# Tuning a minibinder against a DUF2203 domain-containing protein

The target is a DUF2203 domain-containing protein.

Target sequence: MTWIMKTFRLEEATALLGTLRPLVCEIVRLRRDLAIGLLEVDAAARMQPDAGMSGRAATLANQARVLQARIARLAEDIQSYGCTLKDIDLGLLDFPAIRSGQLINLCWKLDEPTIAFWHGMDEGFAARKSLSRRRNQ

Starting binder: MSERRRKLEELLEEFRPEHPEIAEILEVLIDKLYKLKAEGDEEGAERIRRRIRDYLSEVEVDHEEFLELLEEI

In silico complex, binder last:
């Protein structure tokens, strides 16, 4: 065997949520700020062909680049824990794990209180399944 | 709501001749504000209201009515 897949136990991934939730919350917030900033850049760029050296469009574009860099750094920080940030807008994380002898992803989204879902490696959020078969206890 | 939005757009047009870039930005932000409110995204809406207030501070015209209408959205 030339390599070993590192995976999470459910309890390990769940224990990380205390650290990851505020980071994911922040990256979602930054992504929303960036979306607004890009609307401003586009609007300003349409209206100022002869702006001064720094111009409003240029200033807004620089602010957007700073946000993009912050988002990139935060995404690296989040993923350094061994999970994958699948969708920034949803705050969606996948944690590789073994379930019944199969490699799968534990699936968590920012608005969920704990890790309660999974999906296969070739599936995504829409195909995720409950870790528990008892939902109305 | 269409009546409030129509009034906001009328006020926006009052300063567009002297501030066309700001007016264009505000028009886009107002449209986004209404979309976010329709989606129930109050945190996003408040961020846009703050941005609009910042742009208005660059305009020398009395914009008190604009601000009052903005806060009602």
């Amino acid at each position: 065997m030339t390599w070993i897949m590192k995976t999470f136990r459910l309890e390990e991934a769940t224990a990380l949520l205390g650290t990851l939730r505020p980071l994911v919350c922040e990256i979602v917030r930054l992504r929303r700020d960036l979306a607004i900033g890009l609307l401003e850049v586009d609007a300003a760029a349409r209206m100022q062909p002869d702006a001064g050296m720094s111009g409003r469009a240029a200033t807004l574009a620089n602010q957007a680049r700073v946000l993009q860099a912050r988002i990139a750094r935060l995404a690296e920080d989040i993923q350094s824990y061994g999970c994958t940030l699948k969708d920034i807008d949803l705050g969606l994380l996948d944690f590789p794990a073994i379930r019944s002898g199969q490699l799968i992803n534990l699936c968590w989204k920012l608005d969920e209180p704990t890790i309660a879902f999974w999906h296969g490696m070739d599936e995504g959020f829409a195909a995720r399944k409950s870790l528990s078969r008892r939902r109305n206890q | 709501m269409s009546e409030r939005r129509r009034k906001l757009e009328e006020l926006l047009e009052e300063f567009r001749p002297e501030h066309p870039e700001i007016a264009e930005i505000l028009e886009v932000l107002i449209d986004k504000l209404y979309k976010l409110k329709a989606e129930g995204d109050e945190e996003g809406a408040e961020r846009i209201r703050r941005r609009i207030r910042d742009y208005l501070s660059e305009v020398e015209v009395d914009h008190e009515e604009f601000l009052e209408l903005l806060e009602e959205i």

All structures and binding effects described here are computed, not measured.

## Round 1

Q: The binder's Lys32 rests against target Leu39, and its Tyr55 packs against and hydrogen-bonds to target Glu40. Could K32Y with Y55R cost it some grip?

A: Yes, the predicted grip loosens. Tyr32 still meets Leu39, and Arg55 forms a salt bridge with Glu40, so the contacts don't explain the loss. The starting design remains the baseline, the best design so far, on which each round builds.

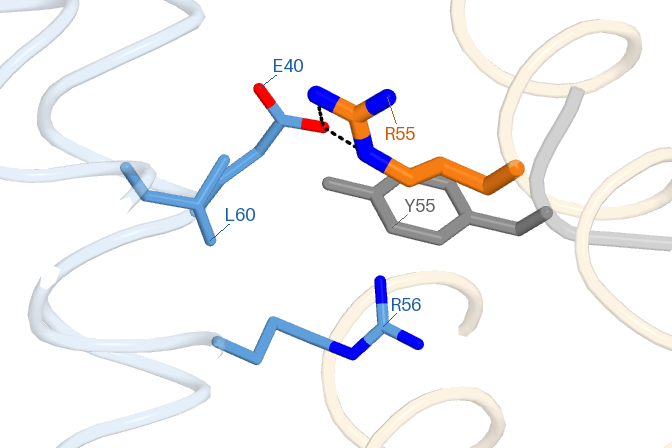
Y55R near target Glu40 and Arg56, with the old side chain gray, the new one orange and target residues blue. Dashes in these pictures mark polar contacts in a single prediction; the text goes by what most predictions agree on, which may be fewer bonds.

## Round 2

Q: Binder Val28 touches target Ala43, while binder Tyr55 engages target Glu40. With V28M and Y55H, would the binder hold on more firmly?

A: No, less firmly, by prediction. His55 keeps the hydrogen bond, but the binder sits differently, with Met28 against target Ile36. The longer methionine may not fit valine's place, though either substitution could be responsible.

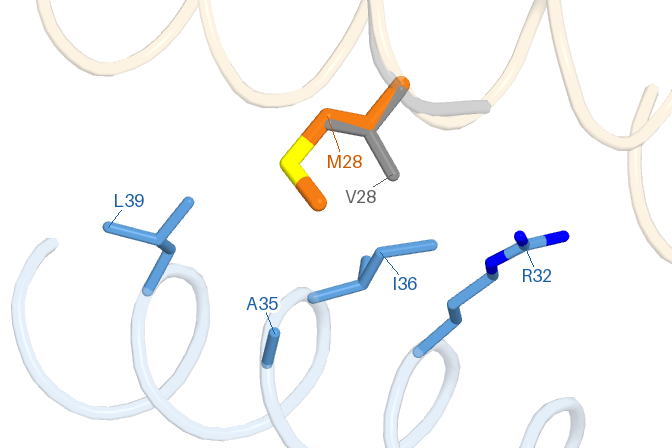
V28M near target Ile36 and Leu39, with the old binder superimposed on the new pose.

## Round 3

Q: Binder Glu21, on helix 2, lies against target Met47 and Arg56. Is the binder improved by E21R?

A: It appears not; predicted binding worsens sharply, and no reliable bound structure emerges. Glutamate plausibly suits this spot because its carbon stem can meet methionine while its charge complements arginine.

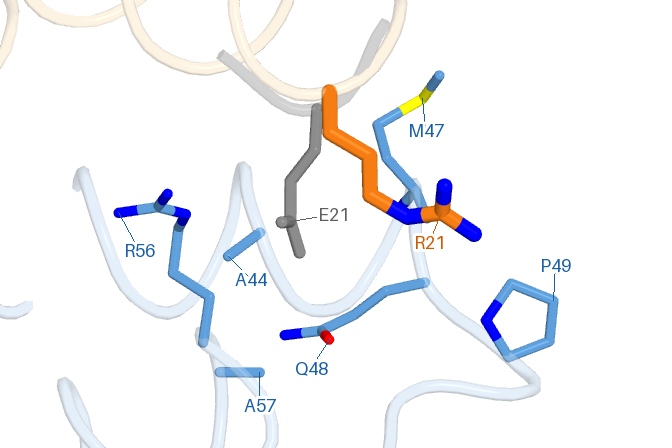
E21R overlaid on the baseline pose, near target Met47 and Arg56.

## Round 4

Q: Could E21W with V28P, replacing the binder's contacts with target Met47, Arg56 and Ala43, weaken its hold?

A: Yes, the modelled hold is far weaker, and the binder's placement becomes uncertain. Tryptophan removes a negative charge and proline tends to break helices, so either could do the damage.

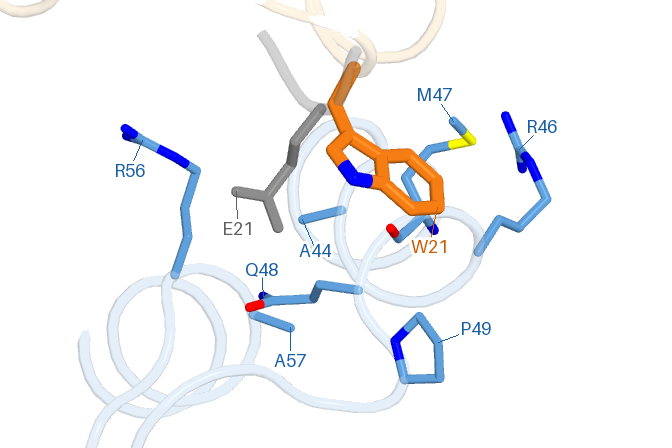
E21W overlaid on the baseline pose, near target Ala44, Met47 and Arg56.

## Round 5

Q: Binder Ile25 packs against target Glu40 and Arg56, and binder Ile48 against target Ile36. Would I25W with I48Y give a firmer hold?

A: No, the computed hold is much looser, with no dependable structure to inspect. Large rings may crowd these closely packed helices, but their separate effects are unknown.

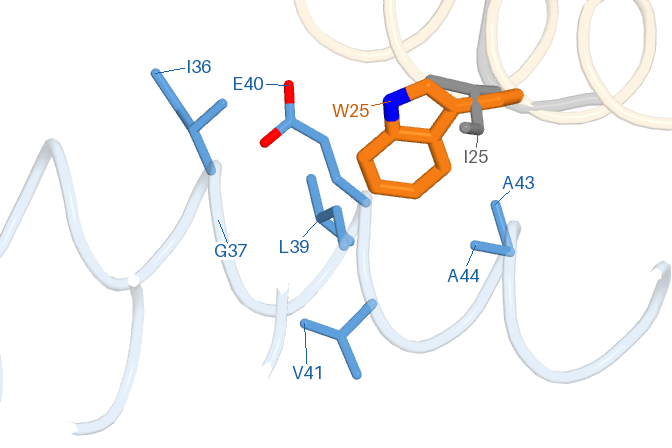
I25W overlaid on the baseline pose, near target Leu39, Glu40 and Ala43.

## Round 6

Q: Binder Val59 sits in a loop and makes no lasting target contact. Does V59Y improve the design?

A: It appears not; predicted binding hardly changes. Tyr59 lies against target Arg56 and hydrogen-bonds to it, but a bond at the rim may simply replace one with water. The substitution is not kept.

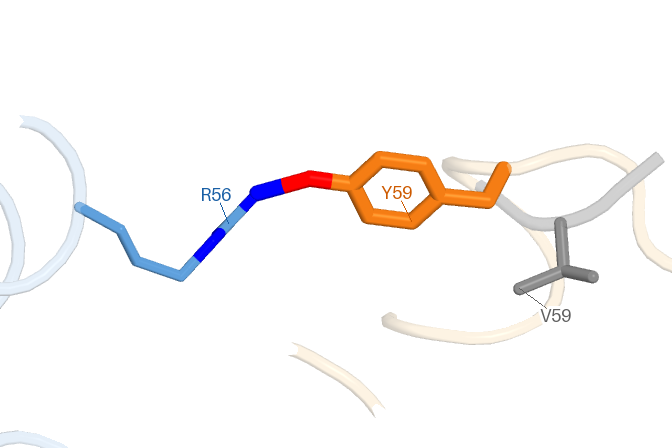
V59Y near target Arg56, with the old binder superimposed on the new pose.

## Round 7

Q: Binder Val28 meets target Ala43, and binder Glu58 forms a salt bridge with target Arg56. Could V28P with E58Y cost some grip?

A: Yes, the predicted grip loosens greatly, leaving the new contacts unknown. Proline may distort helix 2, and tyrosine cannot supply the salt bridge. Neither effect is isolated here.

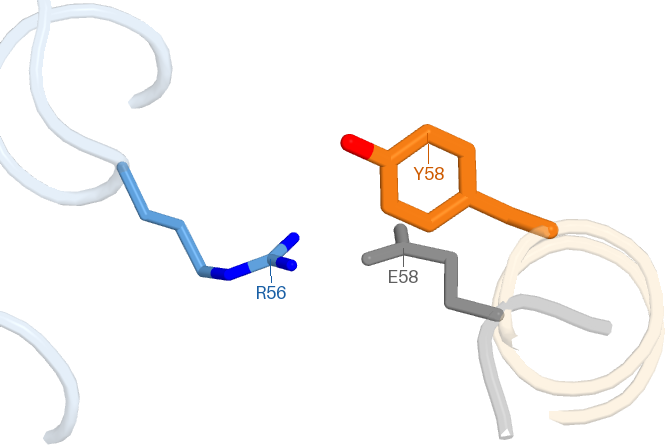
E58Y overlaid on the baseline pose, near target Arg56.

## Round 8

Q: Binder Glu24 touches target Ala43 and Met47 and pairs with the charge of target Arg46. Would E24L make the binder hold more firmly?

A: No, far less firmly in the prediction, which settles on no clear pose. Leucine offers a nonpolar surface but no charge, suggesting that the salt bridge matters.

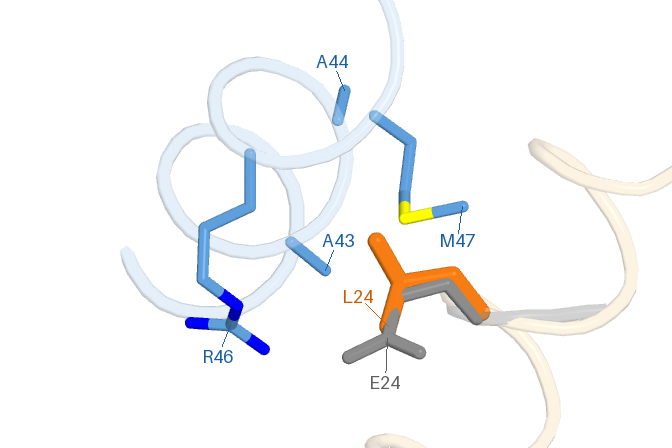
E24L overlaid on the baseline pose, near target Ala43, Arg46 and Met47.

## Round 9

Q: Is the binder improved by E21V, which replaces its glutamate beside target Met47 and Arg56?

A: It appears not; computed binding is much worse, and the arrangement is unresolved. Valine is short and neutral, so losing glutamate's reach and charge seems harmful even without the possible repulsion of round 3.

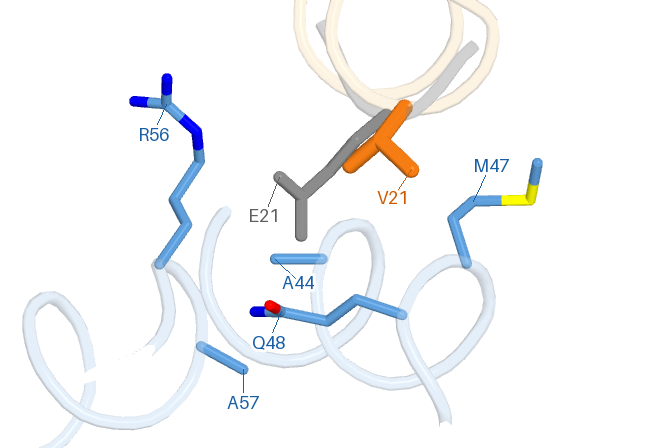
E21V overlaid on the baseline pose, near target Met47 and Arg56.

## Round 10

Q: Could E24I, at the binder glutamate that bridges to target Arg46 and touches Ala43 and Met47, loosen the grip?

A: Yes, the expected grip is far looser, with no trustworthy pose. Two nonpolar replacements now fare alike, which strengthens the case for a negative charge facing Arg46.

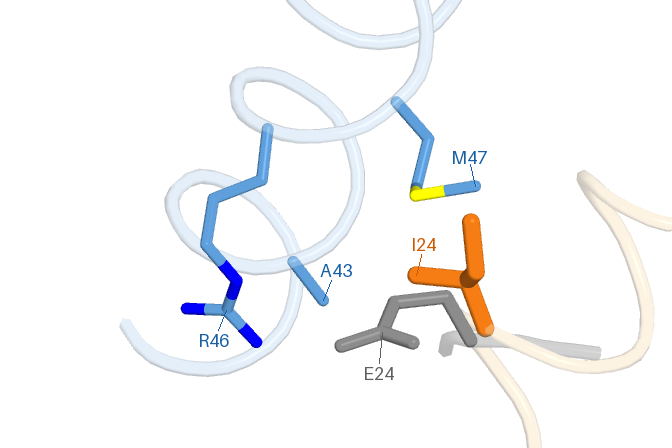
E24I overlaid on the baseline pose, near target Ala43, Arg46 and Met47.

## Round 11

Q: Binder Ile22 leans on target Arg56, and binder Lys32 on target Leu39. With I22T and K32A, would the binder hold more firmly?

A: No, it is predicted to hold about as firmly as before. Thr22 hydrogen-bonds to Arg56, while Ala32 only grazes Leu39. Both positions may be tolerant, or a gain may offset a loss. The starting design is still the baseline.

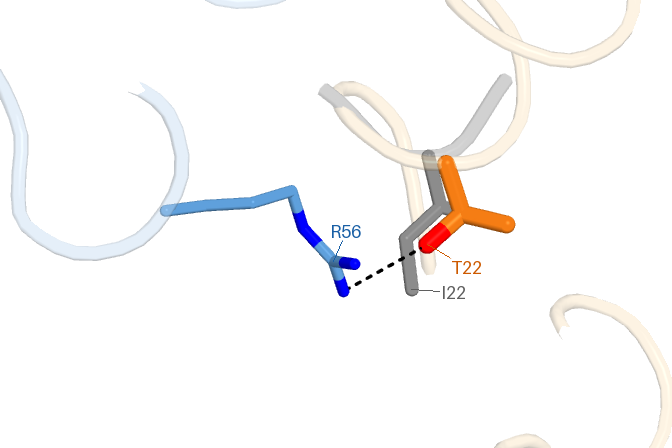
I22T beside target Arg56.

## Round 12

Q: Binder Glu21 contacts target Met47 and Arg56, and binder Val28 contacts target Ala43. Does E21D with V28S improve things?

A: It appears not; modelled binding falls steeply, and the binder cannot be placed reliably. Aspartate keeps the charge but shortens the reach, while serine gives up nonpolar surface. Either may matter.

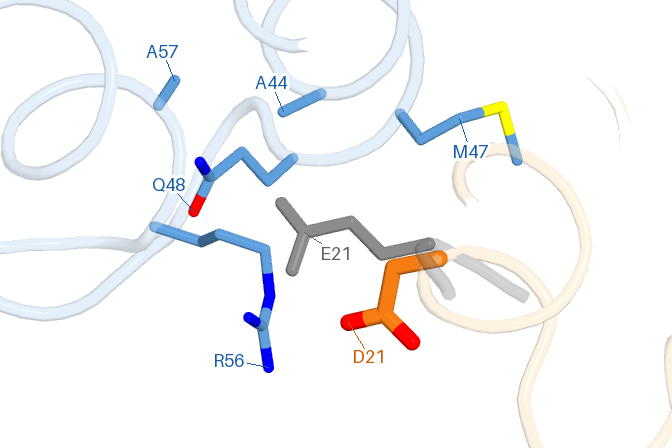
E21D overlaid on the baseline pose, near target Met47 and Arg56.

## Round 13

Q: Could V28I, adding one carbon to the binder side chain facing target Ala43, cost any grip?

A: Yes, a great deal of predicted grip is lost, along with any well-defined pose. Such a large effect from a small addition suggests a snug fit around valine.

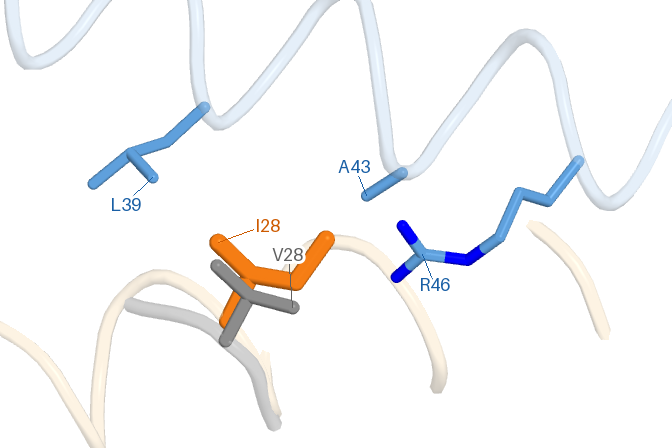
V28I overlaid on the baseline pose, near target Leu39, Ala43 and Arg46.

## Round 14

Q: On binder helix 3, Ile48 touches target Ile36 and Tyr55 hydrogen-bonds to target Glu40. Would I48V with Y55R give a firmer hold?

A: Yes, the predicted hold is firmer, and this becomes the baseline. Val48 still meets Ile36, Arg55 forms a salt bridge with Glu40, and binder Leu29 now packs against Glu40 too. The smaller valine may let the helices settle together. Y55R was also in round 1's losing pair, so it cannot take the credit alone.

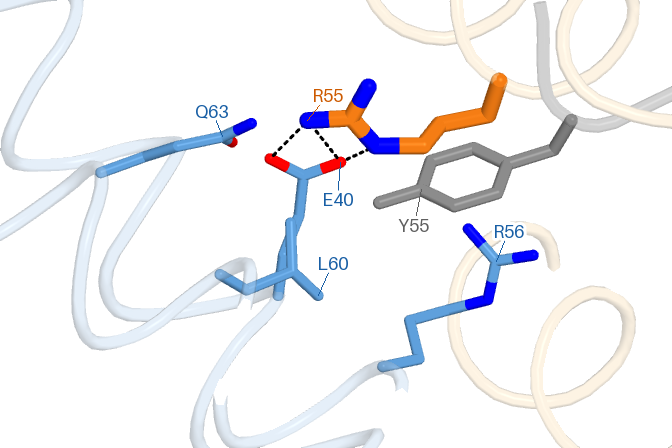
Y55R near target Glu40, Arg56 and Leu60.

## Round 15

Q: In the new baseline, binder Arg47 bridges to target Asp33 and lies against target Arg29 and Arg32. Is the binder improved by R47A?

A: It appears so; computed binding strengthens, and R47A joins the baseline. Ala47 merely brushes target Ile36, and binder Arg55 now sits near the like charge of target Arg56. Relieving repulsion from Arg29 and Arg32 probably outweighs the lost salt bridge.

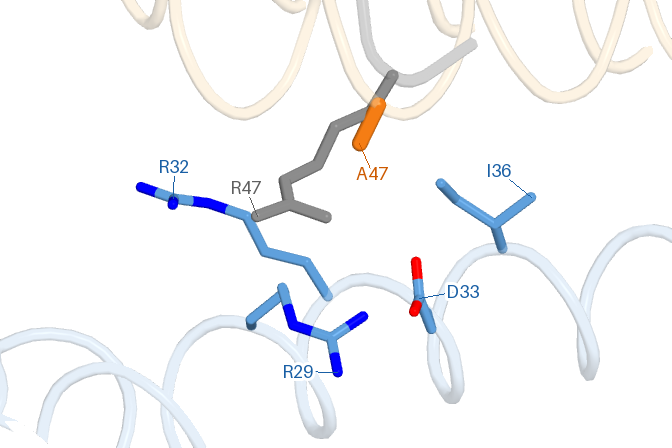
R47A among target Arg29, Arg32, Asp33 and Ile36.

## Round 16

Q: Binder Arg50 now pairs with target Asp33, while binder Val59 has no regular partner. Could R50K with V59Y weaken the grip?

A: Yes, the modelled grip weakens, and the baseline stands. Lys50 fails to keep the salt bridge, while Tyr59 again packs and hydrogen-bonds with target Arg56. Since V59Y was neutral on the earlier baseline, the lost bridge is the likelier cause.

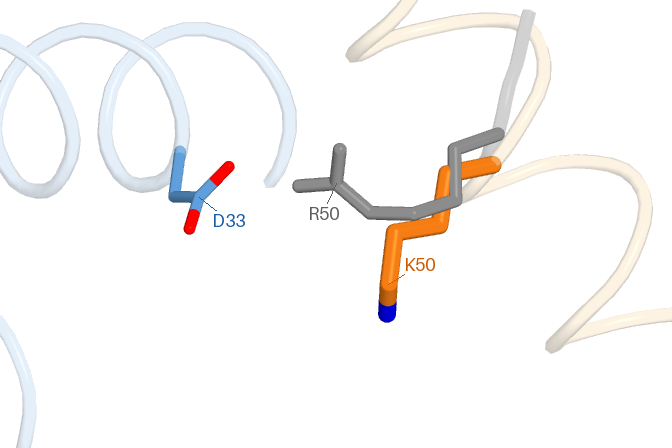
R50K near target Asp33.

## Round 17

Q: Binder Glu43 forms a salt bridge with target Arg32, which binder Gly44 scarcely reaches. Would E43A with G44T make the hold firmer?

A: No, the predicted hold is about the same, so neither is kept. Ala43 loses the bridge, but Thr44 hydrogen-bonds to Arg32, and both it and binder Ala47 pack there. Binder Val28 loses contact with target Leu39. The gains and losses may cancel.

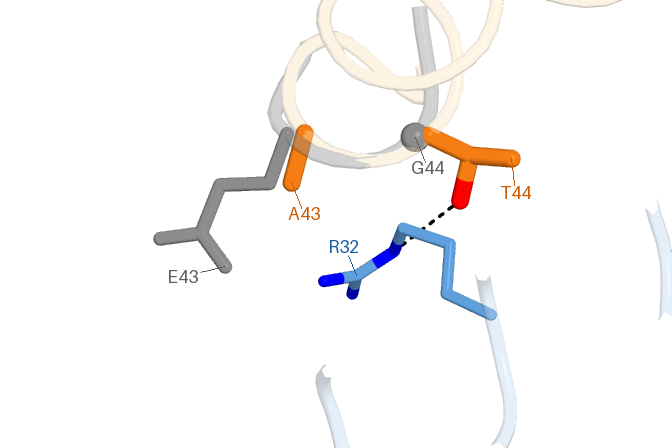
G44T and E43A beside target Arg32.

## Round 18

Q: Binder Arg55 bridges to target Glu40 while sitting near target Arg56. Is the design improved by R55E?

A: It appears not; predicted binding is far worse. Glu55 pairs with Arg56 but now faces Glu40's negative charge. Binder Glu21 also loses its salt bridge to Arg56, and binder Arg51 ends up near that same positive residue. The reversal seems to upset a whole network of charges.

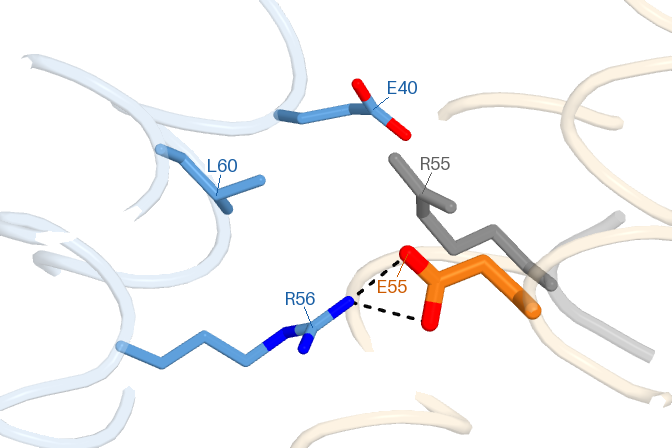
R55E near target Glu40, Arg56 and Leu60.

## The final design

The best design comes from round 15 and carries R47A, I48V and Y55R. It is predicted to bind far better than the start, with a confidently modelled interface.

Final binder: MSERRRKLEELLEEFRPEHPEIAEILEVLIDKLYKLKAEGDEEGAEAVRRRIRDRLSEVEVDHEEFLELLEEI

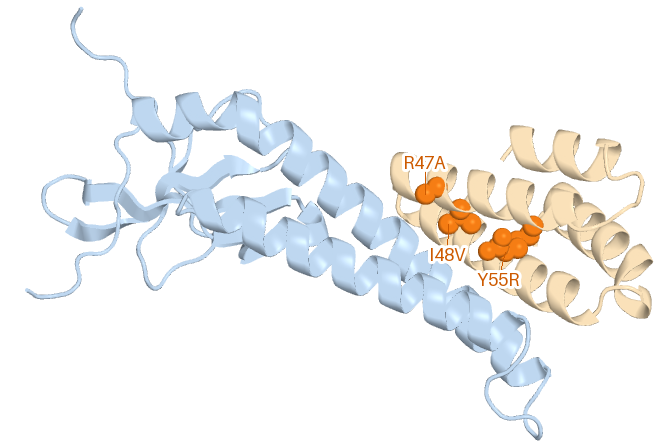
The final complex, with the target pale blue, the binder pale orange and the side chains changed by R47A, I48V and Y55R as orange spheres.

## What this target wants

On binder helix 2, the predictions favor glutamates at 21 and 24, which pair with target Arg56 and Arg46, respectively, and pack against target Met47. Beside them, the binder's aliphatic Ile25, Val28 and Leu29 cover the patch around target Leu39, Glu40 and Ala43.

On binder helix 3, they favor a small, neutral residue at 47 and arginines at 50 and 51 facing target Asp33 and Glu40, although Arg51 is never varied. Binder Val48, against target Ile36, is favored together with binder Arg55, against target Glu40.

The predictions argue against replacing binder Glu21, Glu24 or Val28, adding large rings at 25 and 48 together, placing a negative charge at 55, or pressing a positive one against target Arg29 and Arg32. Extra hydrogen bonds at the rim bring no clear computed gain, and a salt bridge is best judged along with the charges around it.